The target is a Clostridium transcriptional regulator of the MarR/EmrR family.

Target sequence: MISQNKFCIINVLQKMLDKLRMIEIKRAEELEISVVQVHAIFEIGKLREVSTNEFSKILYLDKNTVNKIVNNLVDEKFVLRHIHPENTRHVILKLTENGQKIYENIRDDFKLYCKRILDNLPEKSRESITKDFEILLKSMEDNA

Starting minibinder: RREELRRYFYRELGSHPGYTILETFSTTIGLMILFEISYTAAAEQIAAESDLDPDEVEDAAFDRAERLMRAFVRLLPEARSQ

Here is the predicted structure of the unmutated complex.
Amino acid sequence: MISQNKFCIINVLQKMLDKLRMIEIKRAEELEISVVQVHAIFEIGKLREVSTNEFSKILYLDKNTVNKIVNNLVDEKFVLRHIHPENTRHVILKLTENGQKIYENIRDDFKLYCKRILDNLPEKSRESITKDFEILLKSMEDNA
Amino acid sequence: RREELRRYFYRELGSHPGYTILETFSTTIGLMILFEISYTAAAEQIAAESDLDPDEVEDAAFDRAERLMRAFVRLLPEARSQ
Repeated sequence: MISQNKFCIINVLQKMLDKLRMIEIKRAEELEISVVQVHAIFEIGKLREVSTNEFSKILYLDKNTVNKIVNNLVDEKFVLRHIHPENTRHVILKLTENGQKIYENIRDDFKLYCKRILDNLPEKSRESITKDFEILLKSMEDNA
Repeated sequence: RREELRRYFYRELGSHPGYTILETFSTTIGLMILFEISYTAAAEQIAAESDLDPDEVEDAAFDRAERLMRAFVRLLPEARSQ
């Protein structure tokens, strides 16, 4: 089983994802925030406004975990809590001005990183990658 | 479209007890990066090999890249179990 990992496309995929994770950790350190804060700020900024309940569902996290993340973001002044005027248990999350600046940095870095990866690939490699993915996808669909 | 895919990754990975919050989030962003690479490359290929209009190219490329990433995310927890 372990020796087959060298030939398994899933192990290659996992290694690529591990490398991307390390890059994300470095980016978060440069912004002086945690990786968890990066993702939370990104999701809140993408939605502009989101209830705490909806945020929990989107991230697939329990209420206690979400509250800890949100408390941290509020303490760091990246996020504002606003209590819904008609339902005091319905809490609305929105980015502060500083949170918005971080969101835009994260969004722009994502776009530039994707472009950089593609630009650094030789044209022949881009064509080969597309063909190989198409073959792989057809194989996956035929054997589903 | 992208939000639905990202939310699917959160749910698919977050439902597995072997994935921490950090791993779920980091794997999700990694899959979104791989999606964008696959989508962009597929769009270039489809535009070069067909006479589809730009909207049709975009839809076809998105669909192809999305199906690939959905297949990948289902396999990741299985590989970890083995």

All structures and binding effects here are computed predictions, not measurements.

## Mutant 1

Q: How would binding shift if the binder took on arginine 6 to valine, tyrosine 10 to histidine and phenylalanine 72 to histidine?

A: It would likely weaken greatly, so the starting design remains the current lead. In that design, Arg6 and Tyr10 on helix 1 bond with target Glu43, while Phe72 on helix 3 meets target Leu13, Leu136 and Met140. The mutant cannot be placed reliably, and no single mutation can be blamed.

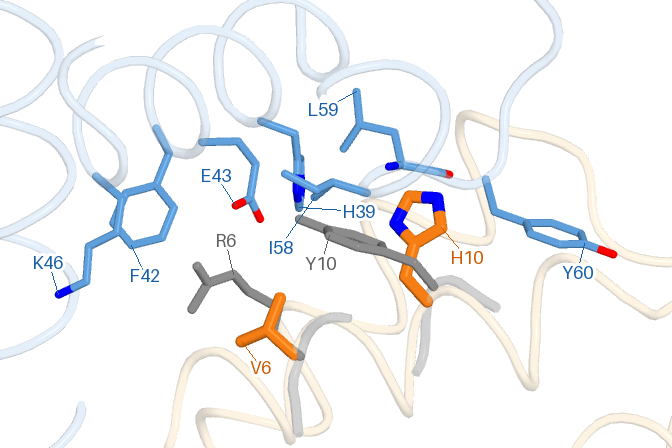
Arginine 6 to valine and tyrosine 10 to histidine, overlaid on the earlier pose (old side chains gray, new orange), with target residues including Glu43 and Leu59 in blue. These views use one predicted model apiece and draw its polar contacts as dashes; only those that persist from model to model count as bonds in the text.

## Mutant 2

Q: What's the predicted binding outcome of leucine 68 to valine?

A: A reduction. Either side chain touches target Phe133 from helix 3, but the shorter valine may fill the space less well. Helix 2 also loses contacts with target Leu17 and Leu20.

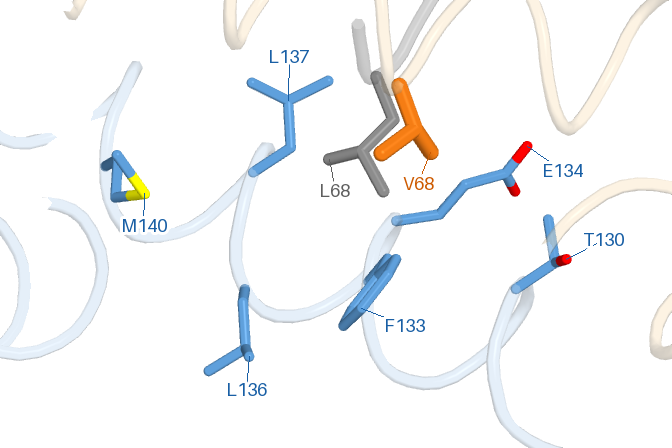
Leucine 68 to valine, near target Phe133 and Leu137.

## Mutant 3

Q: Is tyrosine 10 to arginine predicted to strengthen or weaken binding?

A: To weaken it sharply, leaving no dependable bound model. The tyrosine hydrogen-bonds to target Glu43 and rests against Ile58 and Leu59. Arginine could complement the glutamate but probably cannot replace the ring's packing.

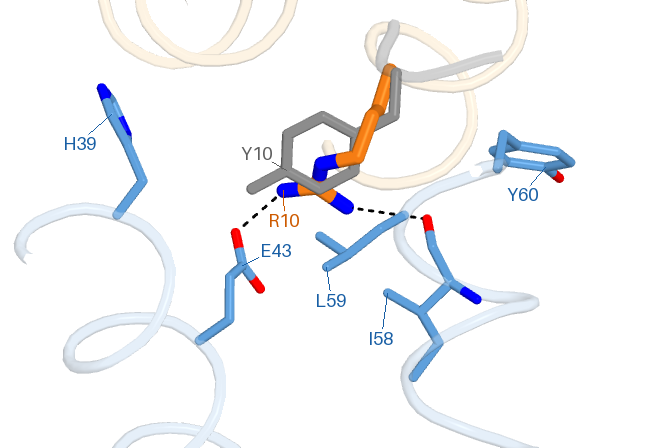
Tyrosine 10 to arginine, near target Glu43, Ile58 and Leu59.

## Mutant 4

Q: Is the binder expected to bind better with alanine 71 to tryptophan?

A: No, about the same. The ring on helix 3 keeps alanine's contact with target Met140 and reaches Ala144, but the added surface appears to offer little. The mutation is not kept.

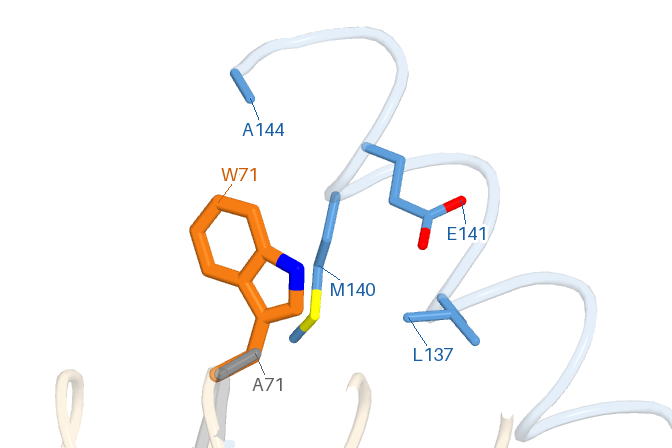
Alanine 71 to tryptophan, near target Met140 and Ala144.

## Mutant 5

Q: Is a mutant with phenylalanine 25 to methionine, isoleucine 37 to phenylalanine and alanine 41 to valine predicted to bind worse?

A: Yes, worse. On helix 2, Phe25 spans target Val36, His39 and Leu59, whereas methionine retains only His39, without the backbone hydrogen bond. That may outweigh Phe37 reaching target Leu118 and Val41 meeting target Thr130, though the effects are not separated.

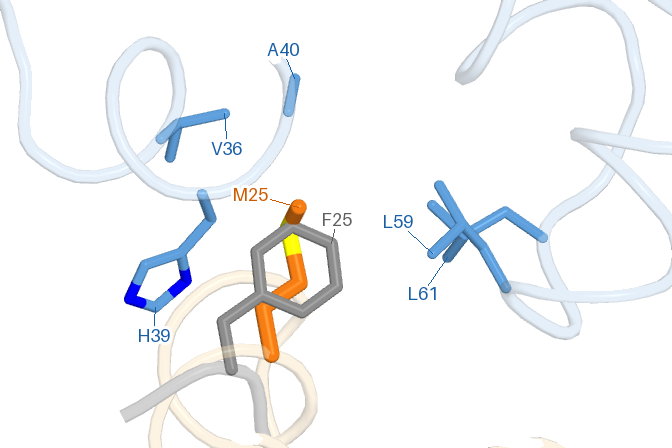
Phenylalanine 25 to methionine, near target Val36, His39 and Leu59.

## Mutant 6

Q: How would binding shift with arginine 6 to isoleucine?

A: It would likely weaken. The arginine lies against target Phe42 and forms a salt bridge with Glu43. The mutant's placement is uncertain, but isoleucine has no charge to sustain that pairing.

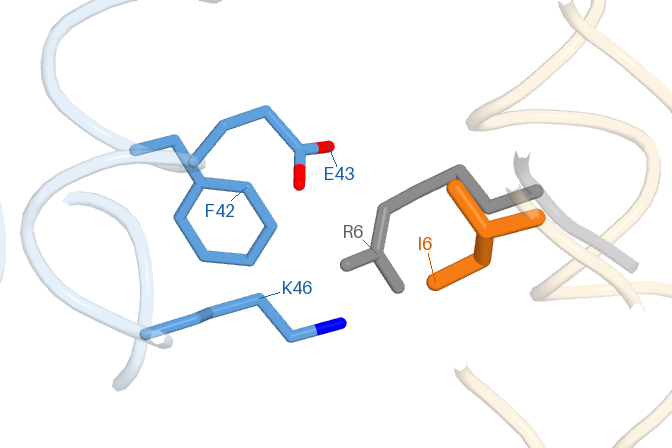
Arginine 6 to isoleucine, near target Phe42 and Glu43.

## Mutant 7

Q: What's the modelled binding outcome of glycine 14 to isoleucine, serine 26 to tryptophan and glutamine 45 to asparagine?

A: A large reduction, with no trustworthy bound structure. In the current lead, Gly14 grazes target Tyr60, Ser26 hydrogen-bonds to target Glu24, and Gln45 touches target Thr130. Tryptophan may crowd the serine's polar site, but any of these mutations could contribute.

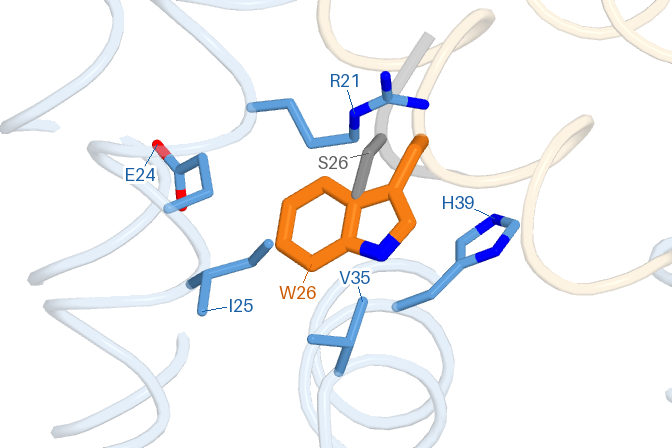
Serine 26 to tryptophan, near target Arg21 and Glu24.

## Mutant 8

Q: Is arginine 64 to histidine predicted to strengthen or weaken binding?

A: Neither, so arginine stays. Its salt bridge from helix 3 to target Glu134 gives way to a hydrogen bond, and histidine's added contacts with target Thr130 and Phe133 may compensate.

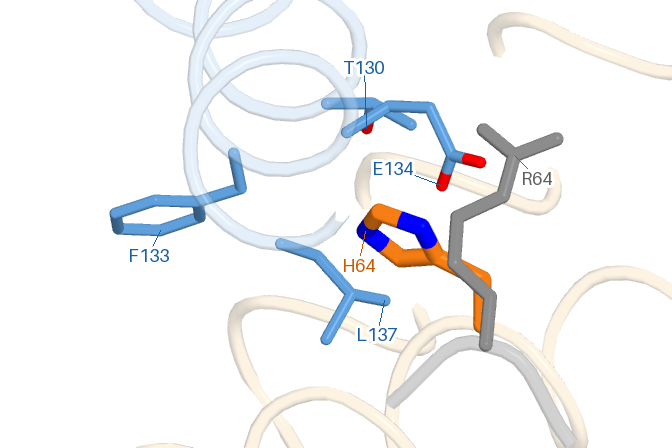
Arginine 64 to histidine, near target Phe133 and Glu134.

## Mutant 9

Q: Does predicted binding improve with tyrosine 10 to leucine and alanine 41 to glutamine?

A: No, it is far worse, and the complex cannot be modelled with confidence. Leucine lacks the hydroxyl that bonds to target Glu43. Glutamine adds polar bulk where alanine only brushes target Thr130, which may also hurt.

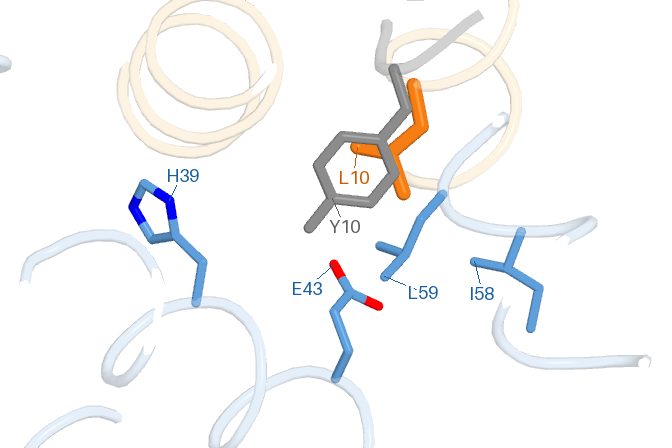
Tyrosine 10 to leucine, near target Glu43 and Leu59.

## Mutant 10

Q: Is the glutamate 36 to lysine mutant expected to bind worse?

A: Yes, far worse, with no reliable fit to the target. The mutation reverses a charge on helix 2, but the glutamate contacts uncharged target residues, Phe110 and Cys114, so its contacts don't explain the drop.

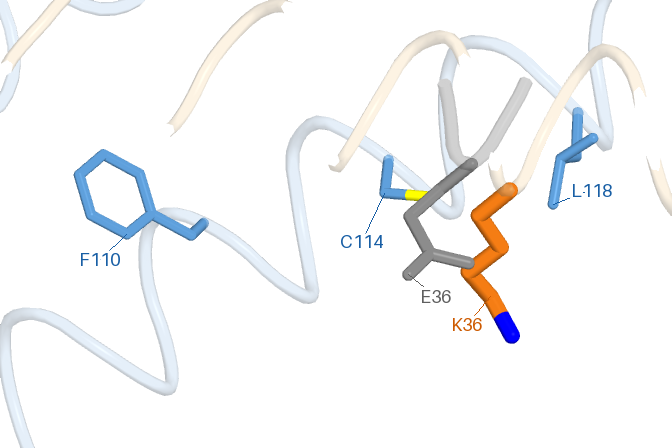
Glutamate 36 to lysine, near target Phe110 and Cys114.

## Mutant 11

Q: How would binding shift if the binder took on alanine 41 to leucine?

A: It would probably strengthen, and this mutant becomes the current lead. Alanine hardly reaches the target, while leucine extends from helix 2 to target Leu118, Arg126 and Ile129. It seems to fill a largely nonpolar hollow.

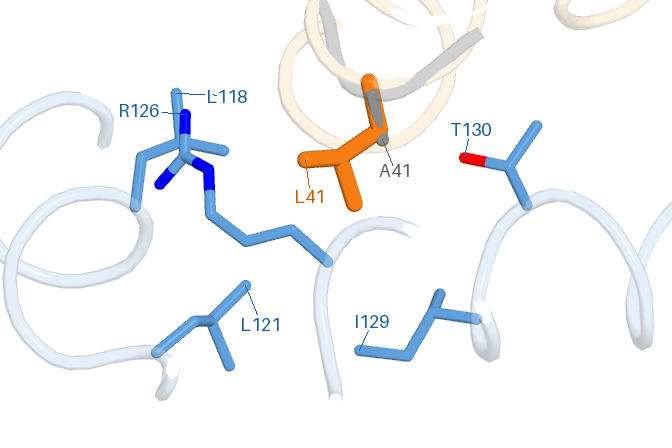
Alanine 41 to leucine, near target Leu118, Arg126 and Ile129.

## Mutant 12

Q: What's the predicted binding outcome of serine 38 to leucine?

A: No meaningful shift, and the current lead stands. Both residues lean on target Phe133 from helix 2, and the more hydrophobic leucine finds no further partner.

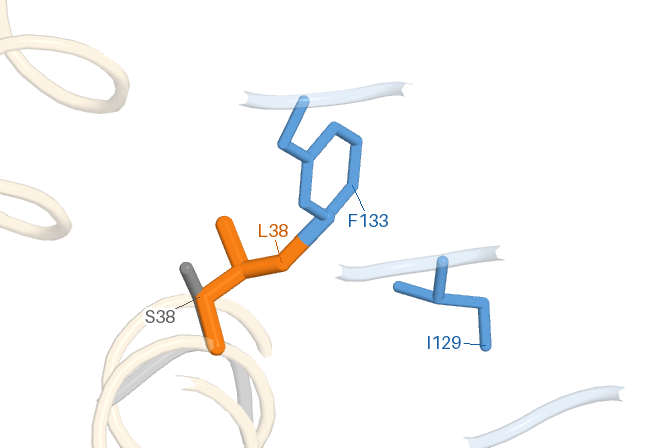
Serine 38 to leucine, near target Ile129 and Phe133.

## Mutant 13

Q: Are leucine 22 to glutamate, isoleucine 29 to phenylalanine and serine 38 to leucine together predicted to strengthen or weaken binding?

A: To strengthen it, and all three helix 2 mutations join the current lead. Where Ile29 touches target His39 and Phe110, Phe29 nestles among target Leu20, Ile23, Glu24, Phe110 and Tyr113. Glu22 and Leu38 simply keep the contacts with target Val35 and Phe133, respectively. The ring's broader packing is a plausible cause, but it is never tested alone.

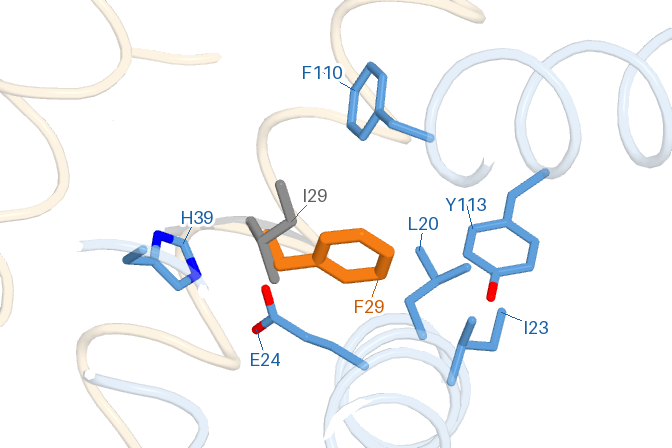
Isoleucine 29 to phenylalanine, near target Ile23, Phe110 and Tyr113.

## Mutant 14

Q: Is the binder expected to bind better with glutamine 45 to aspartate?

A: No, worse. Glutamine on helix 2 only skims target Thr130 and Lys131, and aspartate gains a hydrogen bond to that threonine. However, distant binder Glu3 loses its salt bridge to target Lys46, and the local contacts leave the decline unexplained.

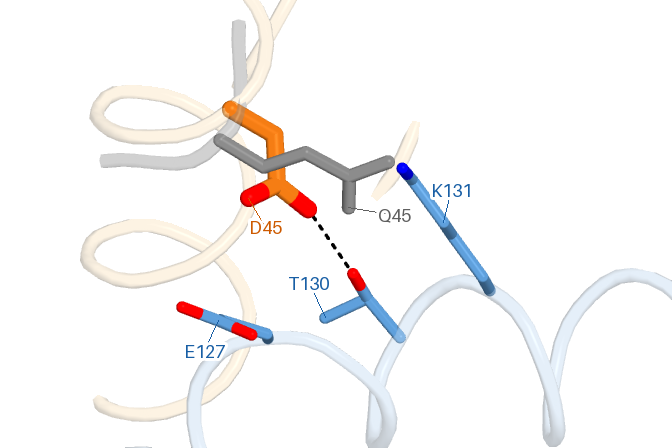
Glutamine 45 to aspartate, near target Glu127, Thr130 and Lys131.

## Mutant 15

Q: Is the tyrosine 19 to phenylalanine mutant predicted to bind worse?

A: No, about equally, and it is not kept. This loop tyrosine scarcely meets target Gln14 and phenylalanine makes no lasting contact, so the hydroxyl seems dispensable.

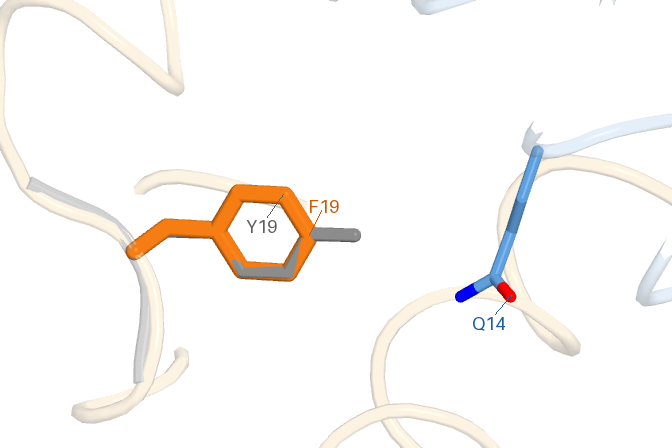
Tyrosine 19 to phenylalanine, near target Gln14.

## Mutant 16

Q: How would binding shift with isoleucine 33 to tryptophan?

A: It would likely weaken greatly. Isoleucine on helix 2 fits against target Leu20, Phe110 and Cys114, and tryptophan adds target Ile23 and Tyr113. Its bulk may overfill a site shared with binder Phe29, so touching more residues need not mean fitting better.

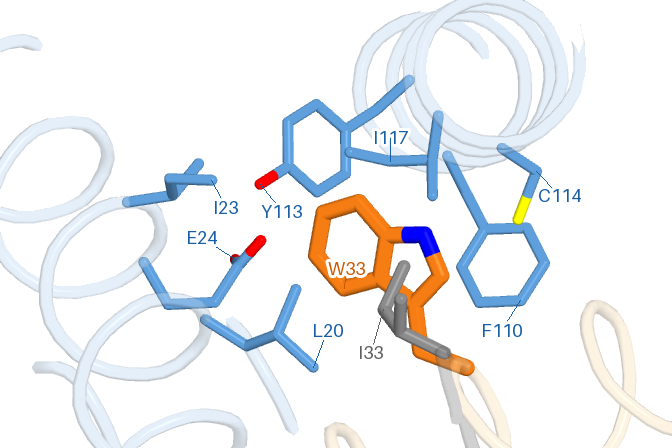
Isoleucine 33 to tryptophan, near target Leu20, Phe110 and Cys114.

## Mutant 17

Q: What's the computed binding outcome of glutamate 22 to phenylalanine and phenylalanine 72 to glutamine?

A: A reduction. Phe22 adds target Ile25 to the Val35 contact, and Gln72 keeps target Leu13 while reaching Met140. A polar amide among those nonpolar residues may be costly, although neither mutation is isolated.

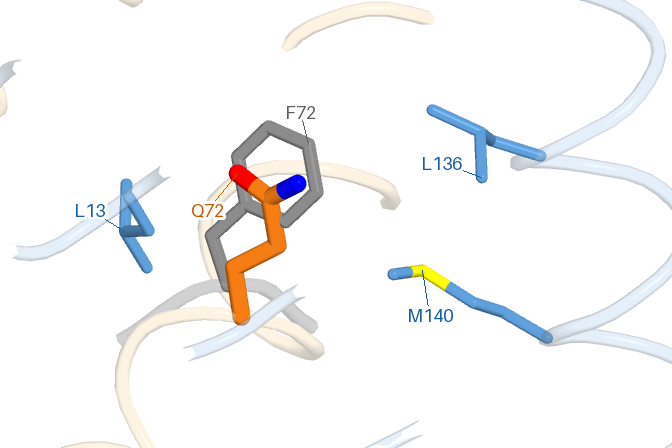
Phenylalanine 72 to glutamine, near target Leu13 and Met140.

## Mutant 18

Q: Are tyrosine 8 to phenylalanine and arginine 11 to valine predicted to strengthen or weaken binding?

A: To strengthen it, and both helix 1 mutations are kept. Position 8 has no stable target contact either way, and valine meets target Tyr60 as arginine does. Nearby, binder Arg6 gains packing against target Glu43, but binder Glu3 loses its salt bridge to target Lys46, and like charges draw closer. These mixed changes don't explain the gain.

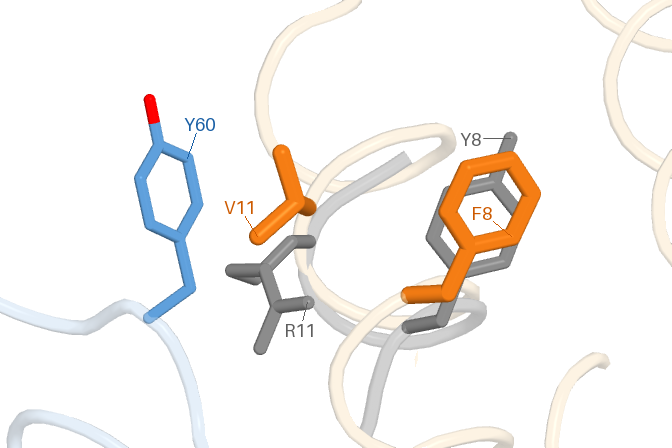
Tyrosine 8 to phenylalanine and arginine 11 to valine, with target Tyr60.

## What the target wants

Mutant 18 is the best design overall, with far better predicted binding than the start. It carries Phe8, Val11, Glu22, Phe29, Leu38 and Leu41.

Final sequence: RREELRRFFYVELGSHPGYTIEETFSTTFGLMILFEILYTLAAEQIAAESDLDPDEVEDAAFDRAERLMRAFVRLLPEARSQ

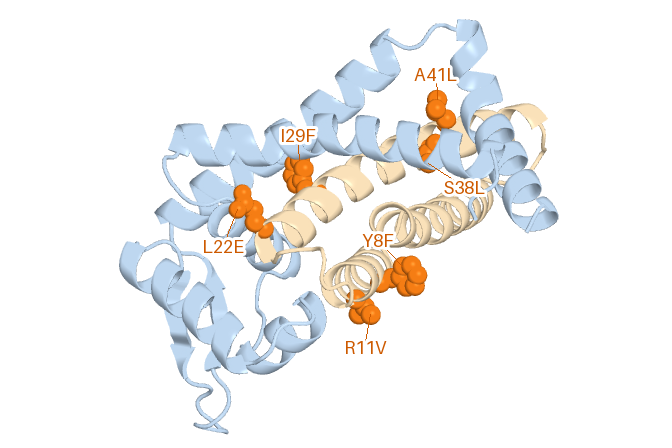
The final complex, with the target pale blue, the binder pale orange and side chains that differ from the start as orange spheres.

The predictions favor a closely fitted hydrophobic face on binder helix 2. The clearest gain is leucine at position 41, against target Leu118 and Ile129, and position 33 prefers isoleucine to tryptophan. Phenylalanines at binder positions 25, 29 and 72 also appear favored, though only combined mutations support them, as is true of Phe8 and Val11. On helix 1, the predictions favor positively charged Arg6 and the ring and hydroxyl of Tyr10, both facing target Glu43.

They argue against replacing those two residues, shortening binder Leu68 to valine, reversing the charge of Glu36 or putting aspartate at position 45. Extra bulk alone at position 38 or 71 brings no predicted benefit.